Student: A phenylalanine on a target helix, with two tyrosines close by, stands out in this site. The target is a DUF4116 domain-containing protein from Clostridioides, and the binder is a nanobody, numbered sequentially.

Target: MKYIKDQTEEMCLESIKQNPFTIYYVNEQLDEICREALRQNKNTIEYIKDKEKYLEEFDIKYLKKQGKVREVIAIKENEEWLFTVGCQFKMTKEKFIYRIHTDNGGFNLSLGINVHRKVYLNFLEQFD

Starting binder: QVQLQESGGGSVQAGGSLTLSCAASGYTSNIYAMGWFRQAPGKENEGVAAIKTIGGSTTYADSVKGRFTISRDNAKDTVYLRMNSLKPEDTAIYYCASAEFSFSSSYEADYWGQGTQVTVSS

Tutor: That is the target's Phe21, beside Tyr24 and Tyr25. All structures and binding effects here are computed, not measured. Each step modifies the incumbent, the best design so far.

Student: Does changing the binder's Glu108 to Arg, in CDR3, give a stronger binder?

Tutor: No, it is predicted to be weaker. Glu108 forms a salt bridge with the target's Lys95, while the variant has no reliable pose. Arginine may be repelled by that lysine.

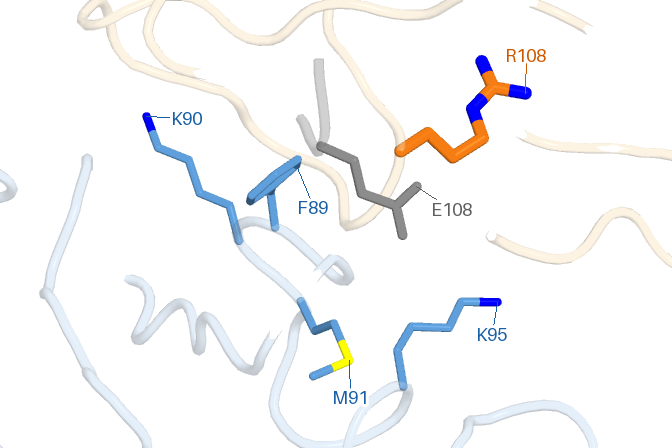
Glu108 to Arg near target Phe89, Lys90 and Lys95, with the old side chain gray, the new one orange and target residues blue. The close-ups each come from a single predicted structure, whose polar contacts are dashed; only those that persist from model to model count as bonds in the text.

Student: Would Ser104 to Asp, also in CDR3, mature affinity?

Tutor: No, it erodes predicted affinity. Ser104 has no consistent target contact and the variant cannot be placed confidently, so contacts leave this unexplained.

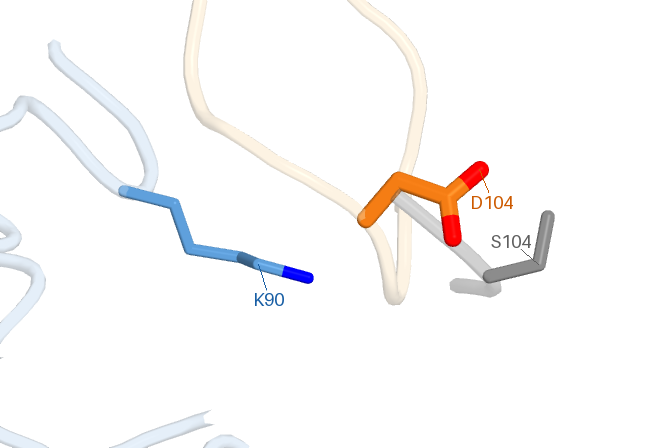
Ser104 to Asp near target Lys90.

Student: Is binding preserved with Glu108 to Val?

Tutor: No, computed binding is reduced, again with an uncertain pose. Valine cannot pair with the target's Lys95, but its branched shape could equally be the trouble.

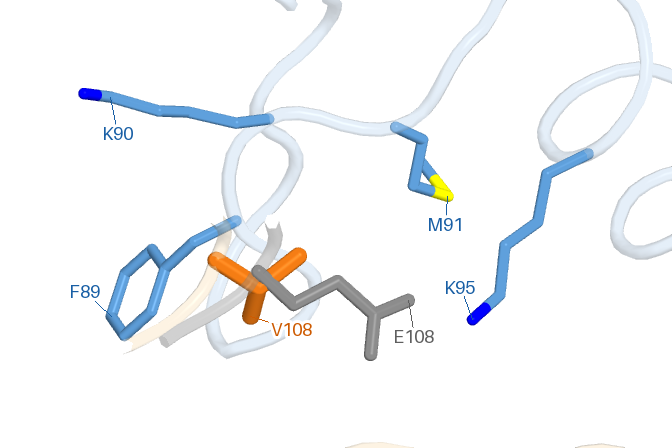
Glu108 to Val near target Phe89, Lys90 and Lys95.

Student: What is the outcome of Phe103 to Trp in CDR3?

Tutor: A predicted improvement, making this the incumbent. Both rings lie against the target's Phe89 and Lys90, but the larger one seems to reseat the binder. Binder Asn45 gains a hydrogen bond to target Lys95, and the Ile54 backbone bonds to target Tyr47. Ala50 now meets target Phe89, while Tyr32 leaves it.

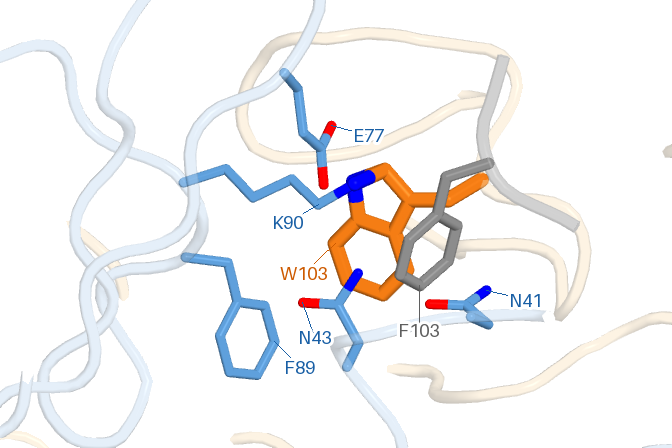
Phe103 to Trp near target Glu77, Phe89 and Lys90.

Student: Is the Ala50 to Ser variant, in CDR2, a poorer binder?

Tutor: Yes, poorer in the model. Serine still touches the target's Phe89, but binder Glu108 loses its backbone bond to that residue, and Tyr107 its packing on target Glu80 and Thr92. A hydroxyl may suit this nonpolar spot less than a methyl.

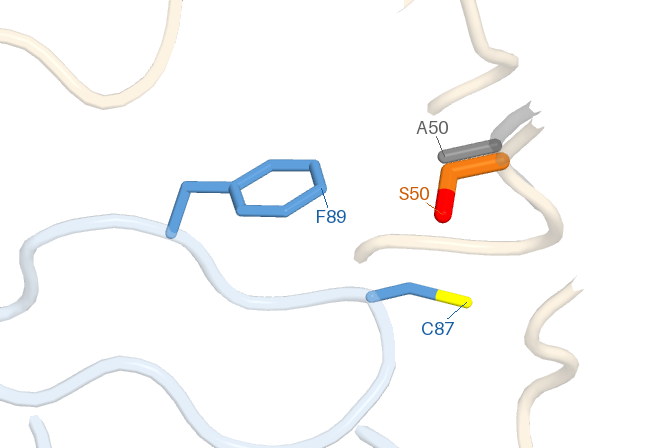
Ala50 to Ser beside target Cys87 and Phe89.

Student: Do Ile54 to Leu in CDR2, with Phe101 to Leu and Tyr107 to Ile in CDR3, strengthen binding?

Tutor: No, predicted binding is far weaker, and the pose shifts. Leu54 stays on the target's aromatic patch but lacks the backbone bond to Tyr47, and Leu101 lacks the one to target Asn41. Ile107 only grazes target Phe89, whereas tyrosine reaches Glu80, Leu82 and Thr92. No single substitution can be blamed.

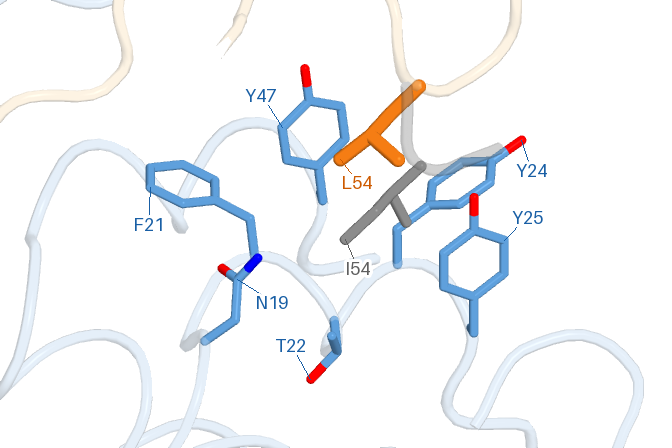
Ile54 to Leu among target Phe21, Tyr24, Tyr25 and Tyr47.

Student: Would Phe101 to Ile alone be affinity-maturing?

Tutor: Yes, modelled affinity rises, and it becomes the incumbent. Isoleucine keeps the packing on target Asn19 and Phe21 and the backbone bond to Asn41, and adds Pro20, so its compact shape may fit better. The backbones of binder Ser104 and Ser106 gain bonds to target Lys90. Trp103 trades target Phe89 for Glu77, and Tyr32 loses its bond to target Glu46.

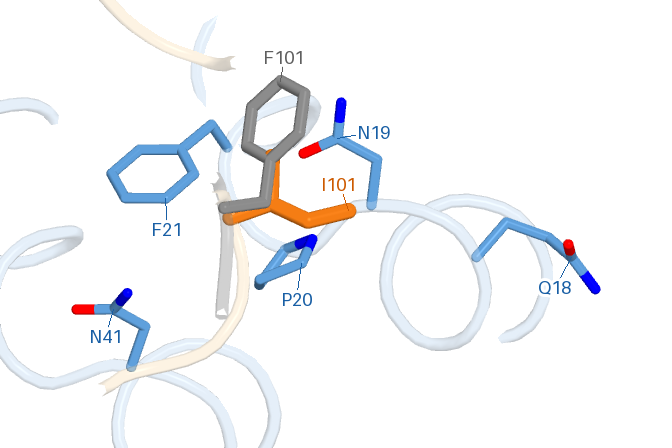
Phe101 to Ile beside target Asn19, Pro20, Phe21 and Asn41.

Student: Is binding preserved with Tyr32 to Phe and Ala33 to Val in CDR1, plus Ser104 to Lys?

Tutor: Yes, essentially preserved in the prediction, so the incumbent stays. Phe32 rests on the target's Phe21 as tyrosine does. Val33 hardly reaches target Phe89, where alanine packs, and Lys104 gives up serine's bonds to target Lys90. Binder Trp103 returns to Phe89, perhaps compensating.

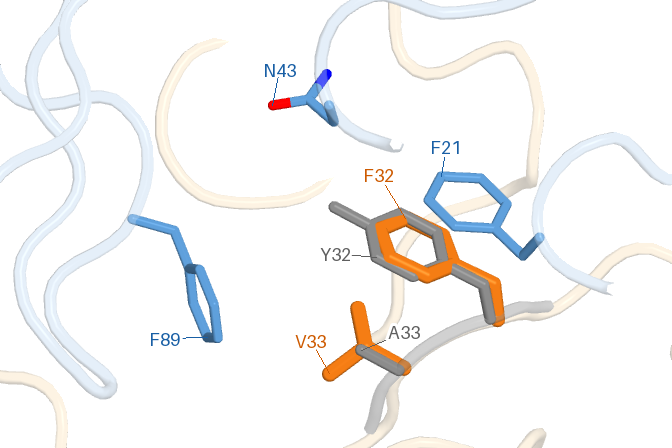
Tyr32 to Phe and Ala33 to Val near target Phe21, Asn43 and Phe89.

Student: What comes of Tyr32 to Leu, Ile101 to Phe and Glu108 to Pro?

Tutor: A large predicted reduction, with no dependable pose. In the incumbent, Tyr32 and Ile101 both touch the target's Phe21, and the Glu108 backbone bonds to target Phe89 and Lys90. Proline has no amide hydrogen and could disrupt that pairing, though its effect is not isolated.

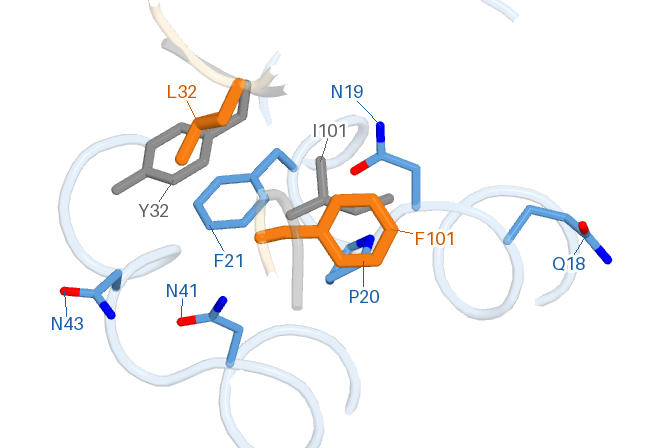
Ile101 to Phe and Tyr32 to Leu around target Phe21, Asn41 and Asn43.

Student: Does Lys52 to Ser, in CDR2, make a poorer binder?

Tutor: Yes, a far poorer one by prediction. Lys52 forms a salt bridge with the target's Glu46, and the variant finds no convincing pose. Serine has neither the charge nor the reach, which probably matters.

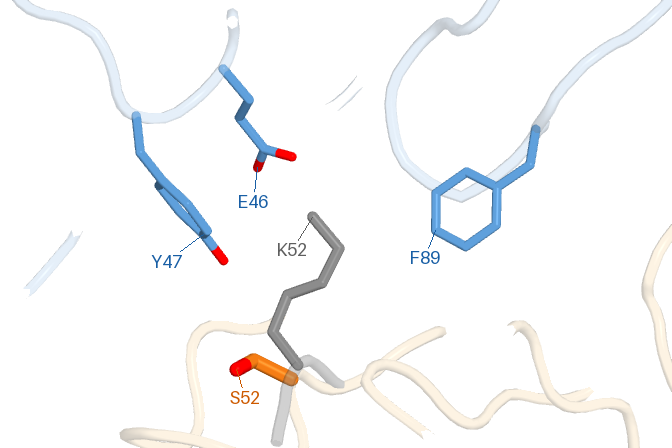
Lys52 to Ser near target Glu46 and Tyr47, with the variant laid onto the earlier design's pose.

Student: Is binding stronger with Ile54 to Val, Gly55 to Ser and Glu108 to Gly?

Tutor: Yes, it is predicted to be stronger, and all three enter the incumbent. Val54 still covers the target's Phe21, Tyr24 and Tyr25, and its backbone bond moves from Tyr47 to Tyr25. Where Gly55 only brushes the surface, Ser55 packs against target Tyr24 and Tyr47 and hydrogen-bonds to the latter. Binder Tyr32 gains a bond to target Asn43.

Gly108 keeps a backbone bond to target Lys90 but gives up the Lys95 salt bridge, so that bridge appears dispensable in this setting. The credit belongs to the combination.

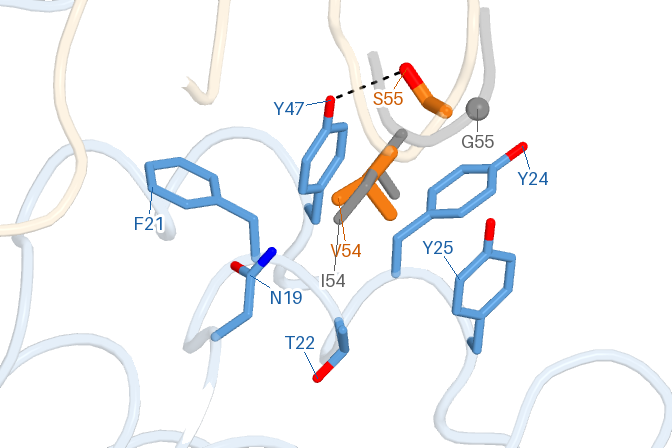
Ile54 to Val and Gly55 to Ser among target Phe21, Tyr24, Tyr25 and Tyr47.

Student: Would Tyr32 to Phe, Val54 to Leu and Tyr107 to Asp mature affinity?

Tutor: No, computed affinity erodes sharply. Without a hydroxyl, Phe32 loses the bond to target Asn43. Leu54 swaps target Tyr24 for Thr22, neighboring Ser55 loses target Tyr47, and Asp107 abandons tyrosine's packing on target Thr92. Any of these could contribute.

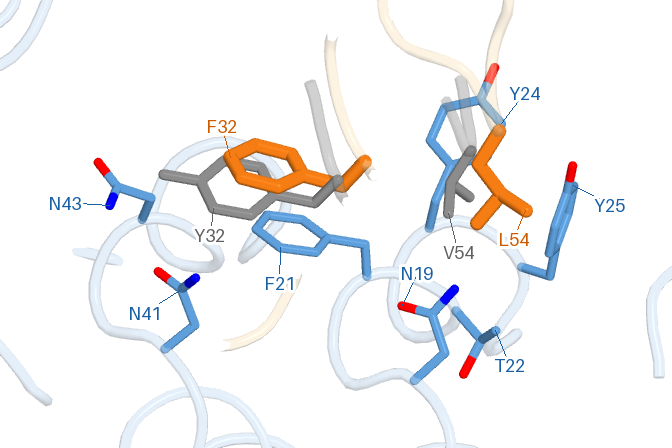
Val54 to Leu and Tyr32 to Phe near target Phe21, Tyr24, Tyr25 and Asn43.

Student: Does binding survive Lys52 to Met?

Tutor: No, it is greatly reduced in the model, and the pose is uncertain. Methionine approaches lysine's length but cannot form the salt bridge with target Glu46. Together with the serine result, this suggests that the charge is what counts.

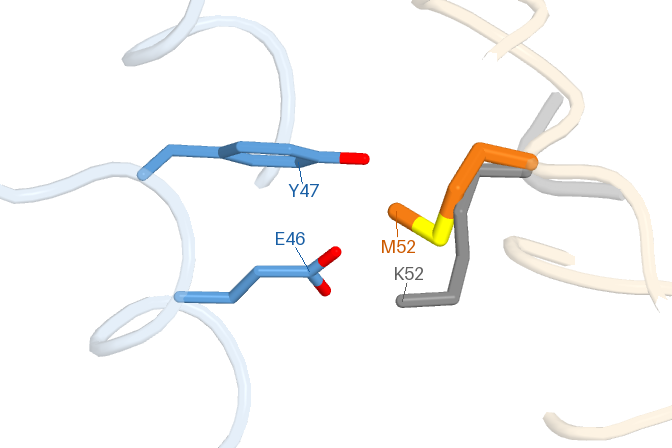
Lys52 to Met near target Glu46 and Tyr47, with the variant laid onto the earlier design's pose.

Student: What is the outcome of Ser105 to Trp in CDR3?

Tutor: A large reduction in predicted binding. Serine only skims the target's Glu77 and Lys90. Tryptophan packs against target Phe89 and bonds to its backbone, but in a different pose, so its bulk may not fit the incumbent's arrangement.

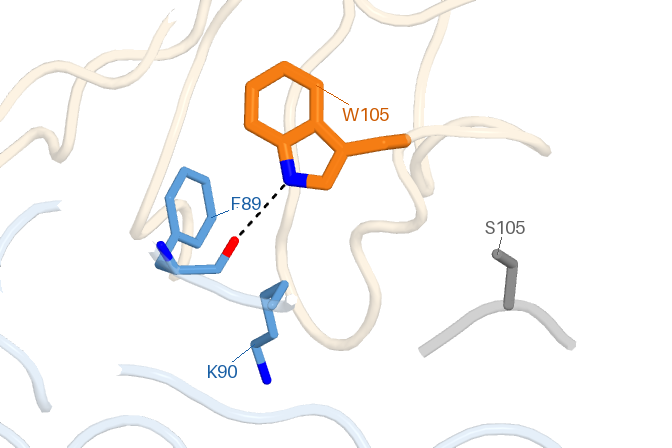
Ser105 to Trp near target Phe89 and Lys90, with the old binder laid onto the new pose.

Student: Is the Tyr32 to Pro variant a poorer binder?

Tutor: Yes, it is predicted to be much poorer, with no trustworthy pose. Tyrosine lies against the target's Phe21 and bonds to Asn43. Proline offers neither an aromatic ring nor a hydroxyl, and may also distort CDR1.

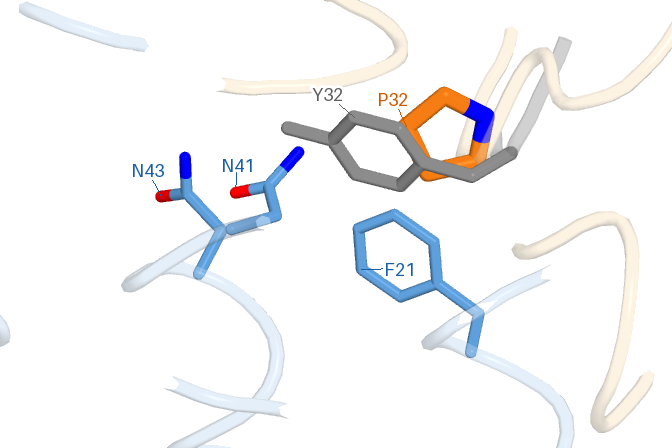
Tyr32 to Pro near target Phe21, Asn41 and Asn43.

Student: Which design is best overall?

Tutor: The one carrying Val54, Ser55, Ile101, Trp103 and Gly108. It is predicted to bind far better than the start, with a confidently modelled interface.

Final binder: QVQLQESGGGSVQAGGSLTLSCAASGYTSNIYAMGWFRQAPGKENEGVAAIKTVSGSTTYADSVKGRFTISRDNAKDTVYLRMNSLKPEDTAIYYCASAEISWSSSYGADYWGQGTQVTVSS

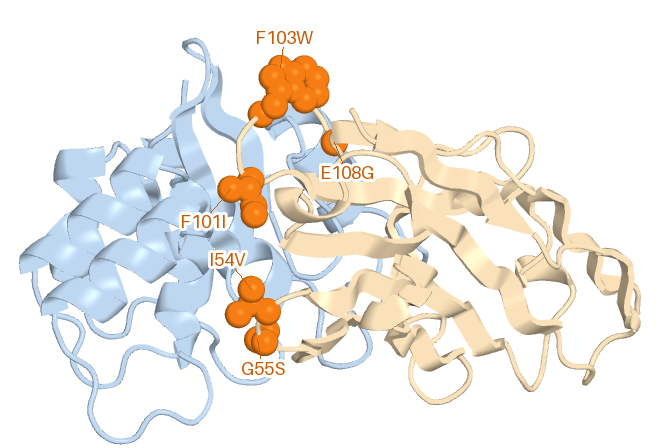
The whole final complex, with the target pale blue, the binder pale orange and side chains that differ from the start as orange spheres.

Student: So what does this target want?

Tutor: The predictions favor surrounding its Phe21 with compact, branched hydrophobic side chains at binder positions 54 and 101, and a tyrosine at 32 that also reaches target Asn43. They favor a small hydroxyl at 55 for target Tyr47, although Val54 and Ser55 are only assessed in combination. Above all, they favor keeping binder Lys52 opposite target Glu46.

Around the target's Phe89 and Lys90, they favor alanine at 50 and a backbone free to hydrogen-bond at 108, with Tyr107 on target Thr92. Trp103 helps when introduced, though it has no steady contact in the final model. The framework contributes too, with binder Glu46 and Asp62 forming salt bridges to target Arg99 and Arg70.

The predictions argue against an uncharged residue at 52, proline at 32, serine at 50, aspartate at 104, tryptophan at 105, and arginine or valine at 108. Leucine at 54 and replacements for Tyr107 are also suspect, but they appear only together and alongside other substitutions.